# Shaping a nanobody against a helix and a strand edge

How can a binder cover a greasy patch and still satisfy the charged side chain and exposed backbone beside it? Burying nonpolar surface is favorable, but polar groups that lose their water need new partners. This site on the bacterial UPF0235 protein SAMN02745218_01748 poses that problem. All structures and binding outcomes here are computed, not measured.

Target sequence: MVFLREEKEAVVFKVRVQPRAARNELAGLHEDALKIRLTAPPVEGEANEALRVFLARLLGVPRSQVEIAAGQKGRSKLIRVKGIAAGRILSLLETTTGARNNG

Starting nanobody: QVQLVESVGGLVQPGDSLRLSCAASGPSFSRYSFAWFRQVPGKEREFVSHISRDGRTNYADSVEGRFTISRDSAKRTVYLQMNTLAPEDTAAYYCAAYISGPGGNGIGPVKTSWGQGTLVTVSS

Numbering is sequential along each chain, and residues belong to the binder unless marked as the target's. The framework and CDR2 pair with the target's backbone at Val2, Leu4 and Glu6, while the CDR loops meet the target helix from Ala86 to Thr95. Each variant is built on the current lead, initially this nanobody.

## The loops around the helix

Is the variant with Thr57 to Ser, Ile99 to Val and Gly101 to Lys predicted to bind worse? Thr57 has no steady contact, the other two graze target Ser91, and Gly101 also grazes target Thr95. Yes, far worse, with no reliable pose. Such light contacts do not explain the loss.

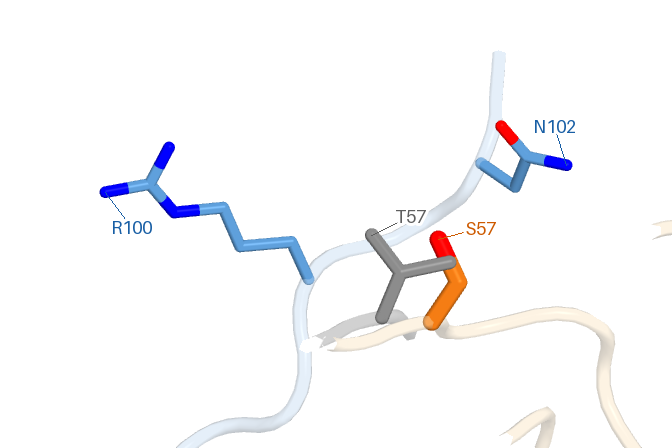
Thr57 to Ser is shown with target Arg100 and Asn102, the old side chain gray, the new orange and target residues blue. Dashes in these pictures mark polar contacts in a single prediction; the description keeps to bonds found in a majority of the models.

What happens to predicted affinity with Ser52 to Leu and Asn58 to Phe, which replace residues resting on target Glu94 and Val2, respectively? It falls sharply, and no convincing complex emerges. The larger side chains may crowd the interface.

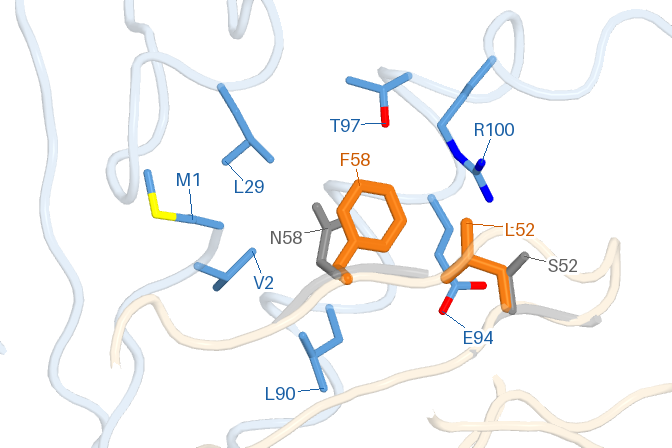
Asn58 to Phe and Ser52 to Leu are overlaid on the earlier pose with target Val2 and Glu94.

Do Tyr98 to Arg and Ser100 to Asp make the modelled binder less sticky? Both original residues hydrogen-bond to target Glu94, and Tyr98 also covers target Gly87, Leu90 and Ser91. Yes, much less sticky, with no dependable pose. Losing the ring or placing an acid near glutamate could be responsible.

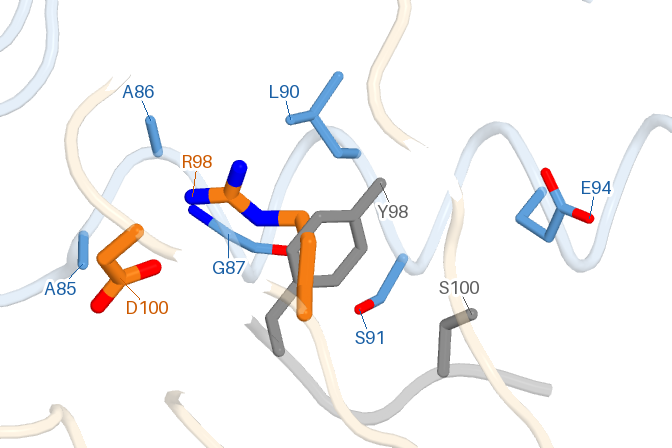
Tyr98 to Arg and Ser100 to Asp appear with target Gly87, Leu90 and Glu94.

Does predicted binding go down after Asp54 to Thr and Asn58 to Arg? Asp54 has no steady partner, while Asn58 touches target Val2. Yes, it goes down. Arg58 only brushes the target, and Ser33 and Tyr98 lose their hydrogen bonds to target Glu94, suggesting a disturbed polar network.

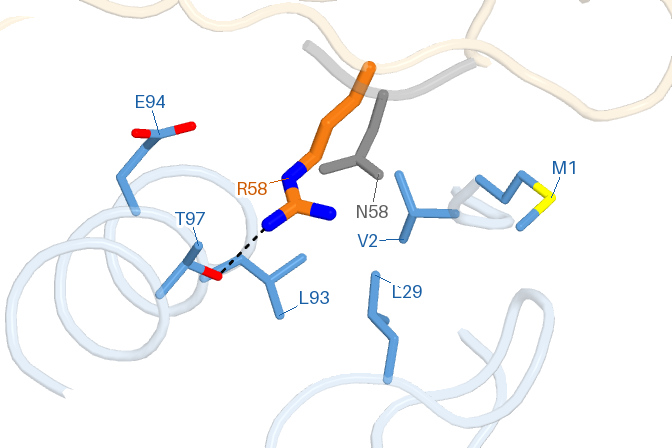
Asn58 to Arg appears with target Val2, Leu93 and Glu94.

Is the variant with Arg56 to Asp and Ile99 to Asn expected to bind worse? Arg56 hydrogen-bonds to the backbone of target Glu94, and Ile99 grazes target Ser91. Yes, far worse, and its placement is uncertain. Aspartate cannot donate that hydrogen bond, which may contribute.

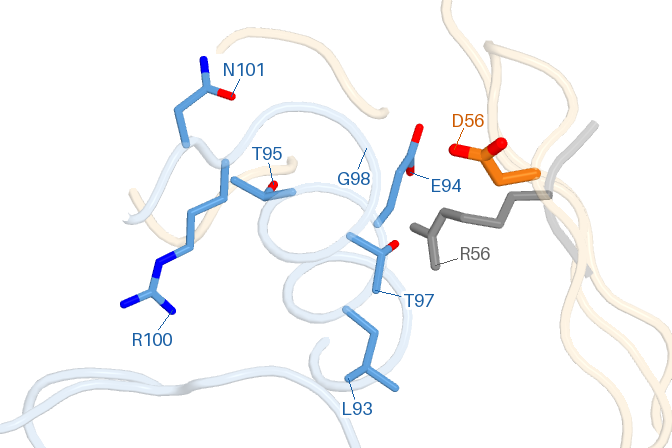
Arg56 to Asp appears with target Glu94 and Gly98.

How does computed affinity respond to Tyr98 to Asn and Ile107 to Lys? Tyr98 lies across the target helix, while Ile107 has no steady contact. It drops steeply, leaving no reliable pose. Asparagine is probably too small and polar to replace the ring.

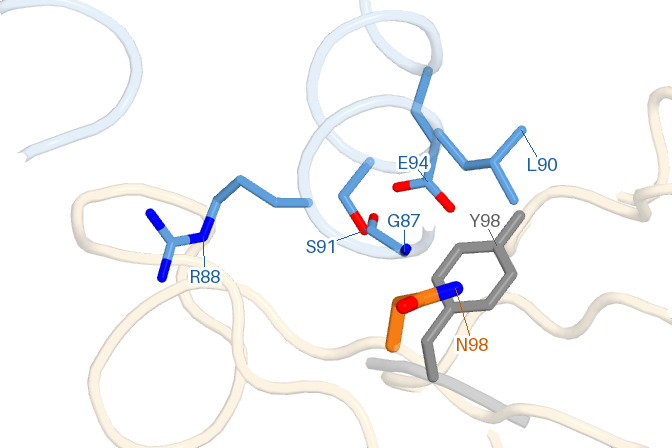
Tyr98 to Asn appears with target Gly87, Leu90 and Glu94.

Is the binder predicted to become less sticky with Arg56 to Tyr, Tyr59 to Asn, Gly106 to Phe and Val110 to Asn? Arg56 and Tyr59 bond to the target backbone at Glu94 and Val2, respectively; Val110 rests against target Arg88, which Gly106 skims. Yes, far less sticky. Without a credible complex, the cause stays unresolved.

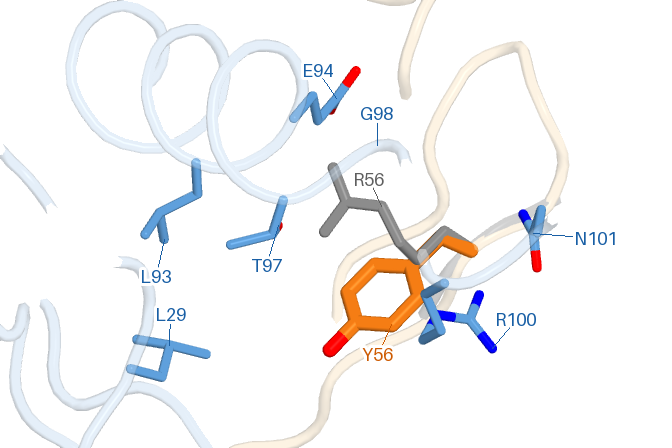
Arg56 to Tyr is overlaid on the earlier pose with target Glu94 and Gly98.

Does modelled binding weaken after Asp54 to Tyr, Arg56 to Lys and Ser100 to Tyr? Asp54 lacks a steady contact, while the other two hydrogen-bond to target Glu94. Yes, greatly, and no clear pose remains. Lysine may not reproduce arginine's bonding geometry, or the rings may fit poorly.

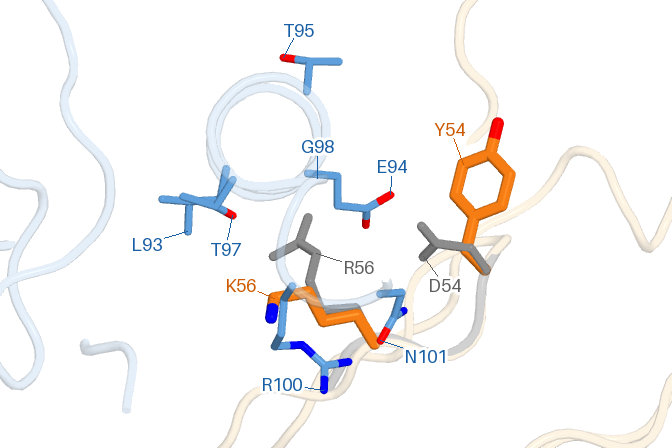
Arg56 to Lys and Asp54 to Tyr are overlaid on the earlier pose with target Glu94 and Arg100.

Is the variant with Ser52 to Ala and Gly108 to Asp predicted to bind worse? Ser52 touches target Glu94, and Gly108 skims target Leu59, Gly60 and Arg88. No, it is better and becomes the current lead. Ala52 still touches target Glu94, although His50 loses its hydrogen bond there. Asp108 only grazes target Arg88; charge attraction might help, but the contacts do not clearly explain the gain.

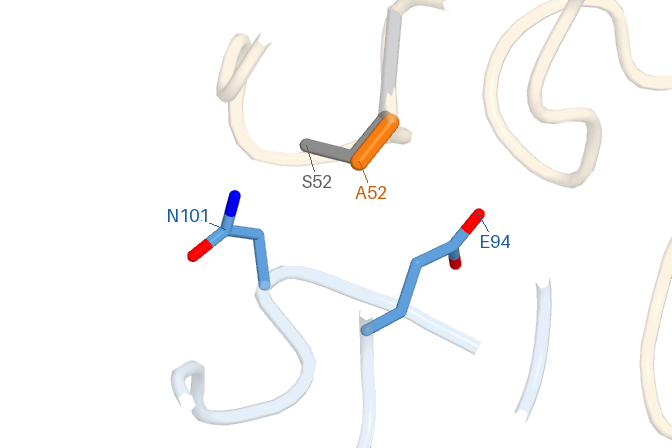
Ser52 to Ala appears with target Glu94 and Asn101.

## The helix face under CDR3

What happens to predicted affinity with Ser30 to Leu, Tyr98 to Ala and Gly101 to Ser? Only Tyr98 has steady contacts, with target Gly87, Leu90 and Glu94. Affinity falls. Ala98 scarcely reaches the helix, and a new salt bridge from Arg53 to target Glu94 apparently fails to compensate.

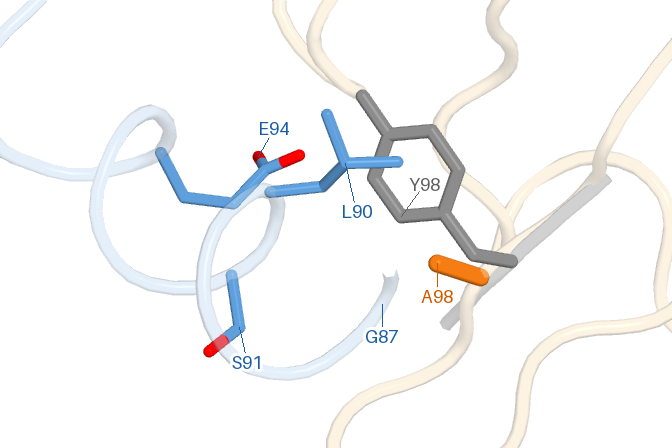
Tyr98 to Ala appears with target Gly87, Leu90 and Glu94.

Do Asn58 to Ile, Tyr98 to Phe and Gly101 to Ala make the modelled binder less sticky? Asn58 touches target Val2, Tyr98 covers the helix and bonds to target Glu94, and Gly101 has no steady partner. No, it becomes stickier, and this variant is now the current lead. In a shifted pose, Ile58 meets target Met1, Val2 and Leu93, while Phe98 still covers target Gly87 and Leu90. Target Glu94 loses its bond to Ser33 but gains a salt bridge with Arg53. The ring at position 98 seems to matter more than its hydroxyl.

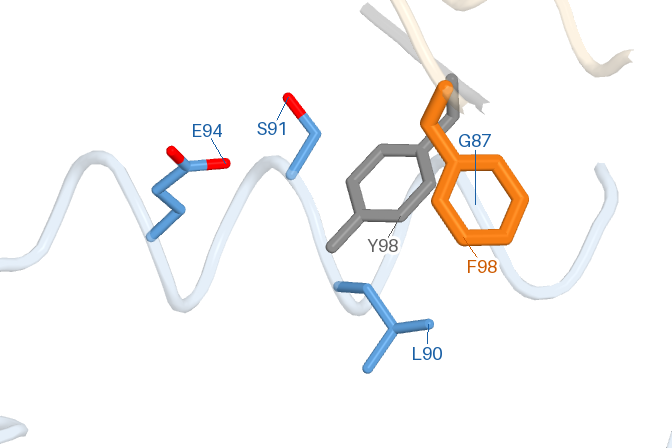
Tyr98 to Phe appears with target Gly87, Leu90 and Glu94.

Does predicted binding go down after Ser33 to Arg, Tyr59 to Gln and Val110 to Ile? Ser33 now grazes target Glu94, Tyr59 pairs with target Val2 through the backbone, and Val110 touches target Gly87 and Arg88. Yes, steeply. Gln59 and Ile110 keep those contacts, and Arg33 forms a salt bridge with target Glu94. However, Asp108 loses its hold on target Ile84, Ala85 and Arg88, which may explain part of the decline.

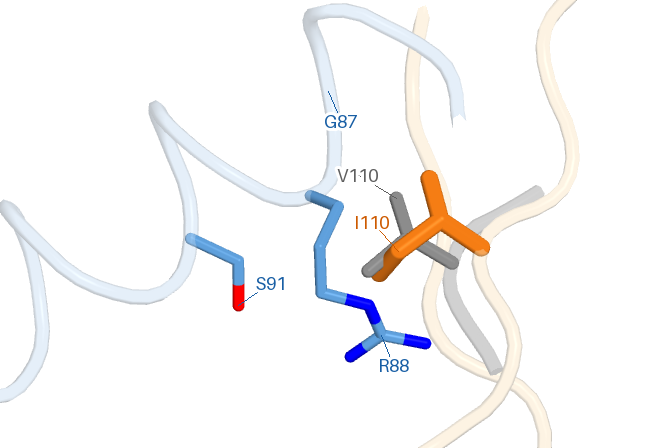
Val110 to Ile appears with target Gly87, Arg88 and Ser91.

Is the variant with Ile58 to Asn, Ser100 to Pro, Gly103 to Leu and Thr112 to Met expected to bind worse? Ile58 contacts target Met1, Val2 and Leu93, Ser100 grazes target Ser91, and the others lack steady partners. No, it is better and becomes the current lead. The pose shifts, with Pro100 against target Glu94, Leu103 against target Thr95 and Met112 against target Gly87. Ser33 and His50 regain hydrogen bonds to target Glu94 as Arg53 lets go. Asn58 keeps only target Val2, so broader helix coverage plausibly outweighs the losses.

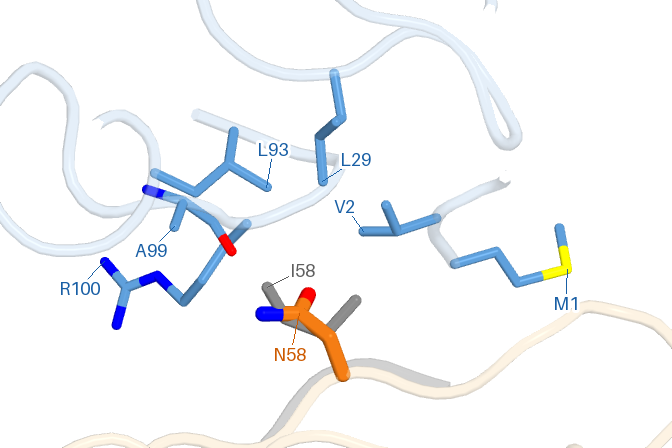
Ile58 to Asn appears with target Met1, Val2 and Leu93.

## The helix ends and the strand edge

How does computed affinity respond to Arg56 to Lys, Tyr59 to Gln, Phe98 to Glu and Val110 to Ile? Arg56 holds target Glu94 and Gly98, Tyr59 pairs with target Val2, and Phe98 and Val110 cover the helix around target Gly87. It falls sharply, with no trustworthy pose. Burying a charge in place of the ring is one likely cost.

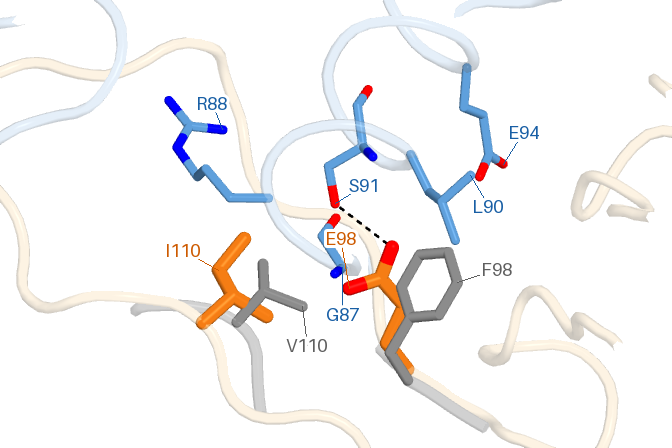
Phe98 to Glu and Val110 to Ile appear with target Gly87, Arg88 and Leu90.

Is the binder predicted to become less sticky with Arg56 to Ile, Phe98 to Thr and Leu103 to Asn? Their existing partners include target Glu94, Leu90 and Thr95, respectively. Yes, far less sticky. The pose moves, Ile56 meets target Arg100 instead, and His50 loses target Glu94. Thr98 and Asn103 only skim the helix, suggesting too little nonpolar coverage.

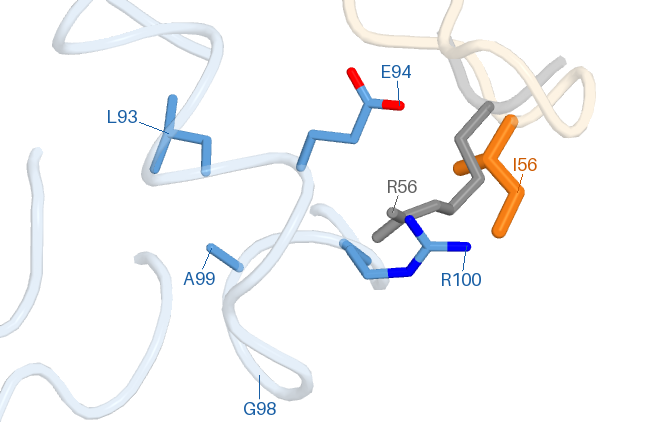
Arg56 to Ile appears with target Glu94, Gly98 and Arg100.

Does modelled binding weaken after His50 to Ile and Met112 to Tyr? His50 touches target Leu90 and hydrogen-bonds to target Glu94, while Met112 rests on target Gly87. Yes, greatly, and the complex is poorly defined. Isoleucine cannot supply that bond and tyrosine may be too bulky, so either could contribute.

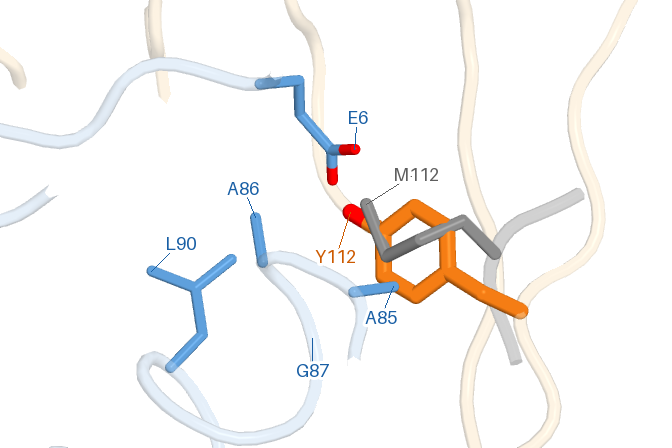
Met112 to Tyr appears with target Ala86, Gly87 and Leu90.

Is the variant with Ala101 to Leu and Leu103 to Pro predicted to bind worse? The Ala101 backbone bonds to target Ser91, and Leu103 touches target Thr95. No, it is about equivalent, and the current lead stays. Leu101 only brushes target Arg88 and Ser91, while Pro103 meets target Leu92 and Thr95, perhaps an even trade.

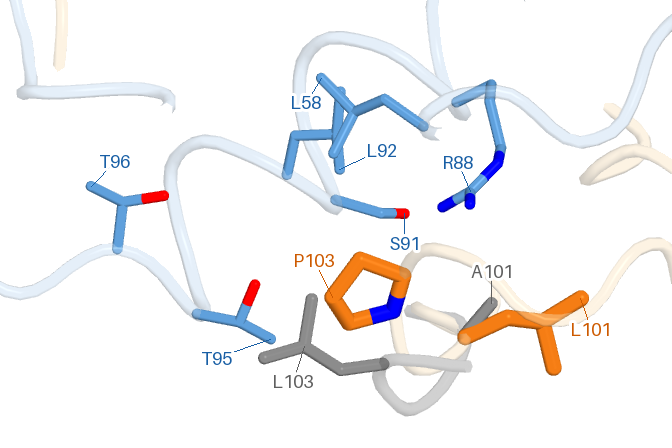
Leu103 to Pro and Ala101 to Leu appear with target Ser91, Leu92 and Thr95.

What happens to predicted affinity with Ser33 to Asp, Asn58 to Asp, Tyr59 to His and Leu103 to Phe? Ser33 bonds to target Glu94, Asn58 and Tyr59 meet target Val2, and Leu103 touches target Thr95. It drops steeply, leaving no reliable pose. Repulsion between Asp33 and target Glu94 is a plausible contributor.

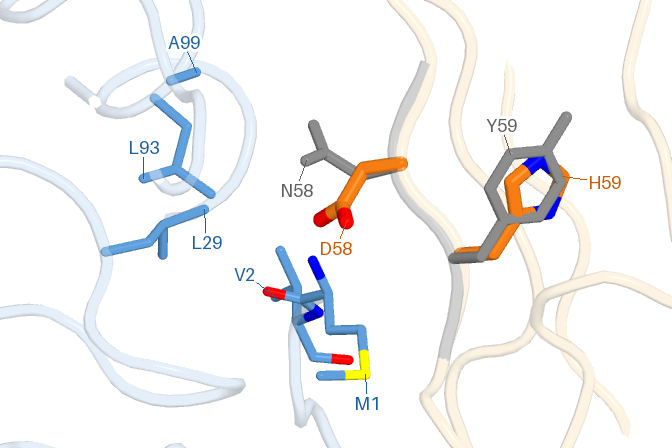
Asn58 to Asp and Tyr59 to His are overlaid on the earlier pose with target Met1 and Val2.

## The whole interface

The best design carries Ser52 to Ala, Tyr98 to Phe, Ser100 to Pro, Gly101 to Ala, Gly103 to Leu, Gly108 to Asp and Thr112 to Met. It is predicted to bind far better than the start, with a confidently modelled interface.

Final sequence: QVQLVESVGGLVQPGDSLRLSCAASGPSFSRYSFAWFRQVPGKEREFVSHIARDGRTNYADSVEGRFTISRDSAKRTVYLQMNTLAPEDTAAYYCAAFIPAPLGNGIDPVKMSWGQGTLVTVSS

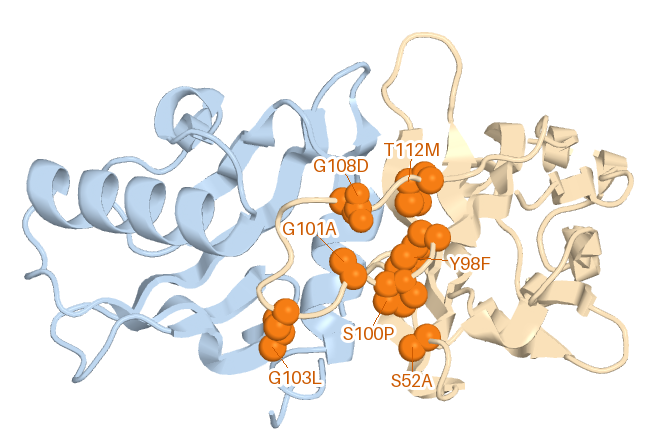
The final complex shows the target in pale blue and the binder in pale orange, with side chains that differ from the start as orange spheres.

Because every variant combines mutations, preferences at single positions remain inferences. The predictions favor an aromatic ring at binder position 98 over target Gly87 and Leu90, with nonpolar coverage of the helix from Pro100, Leu103, Val110 and Met112. Around target Glu94, they favor hydrogen-bond donors at Ser33 and His50, a small residue at 52, and Arg56 reaching the backbone. Along the strand edge, they favor keeping Tyr59, which pairs with the target backbone alongside the unmutated Arg45 and Phe47. Position 58 accepts Asn or Ile, and positions 101 and 103 allow some variation.

The predictions argue against removing the ring at 98, replacing Arg56, Tyr59 or Val110, and putting acidic or very bulky side chains at binder positions 33 and 100, beside the target's glutamate.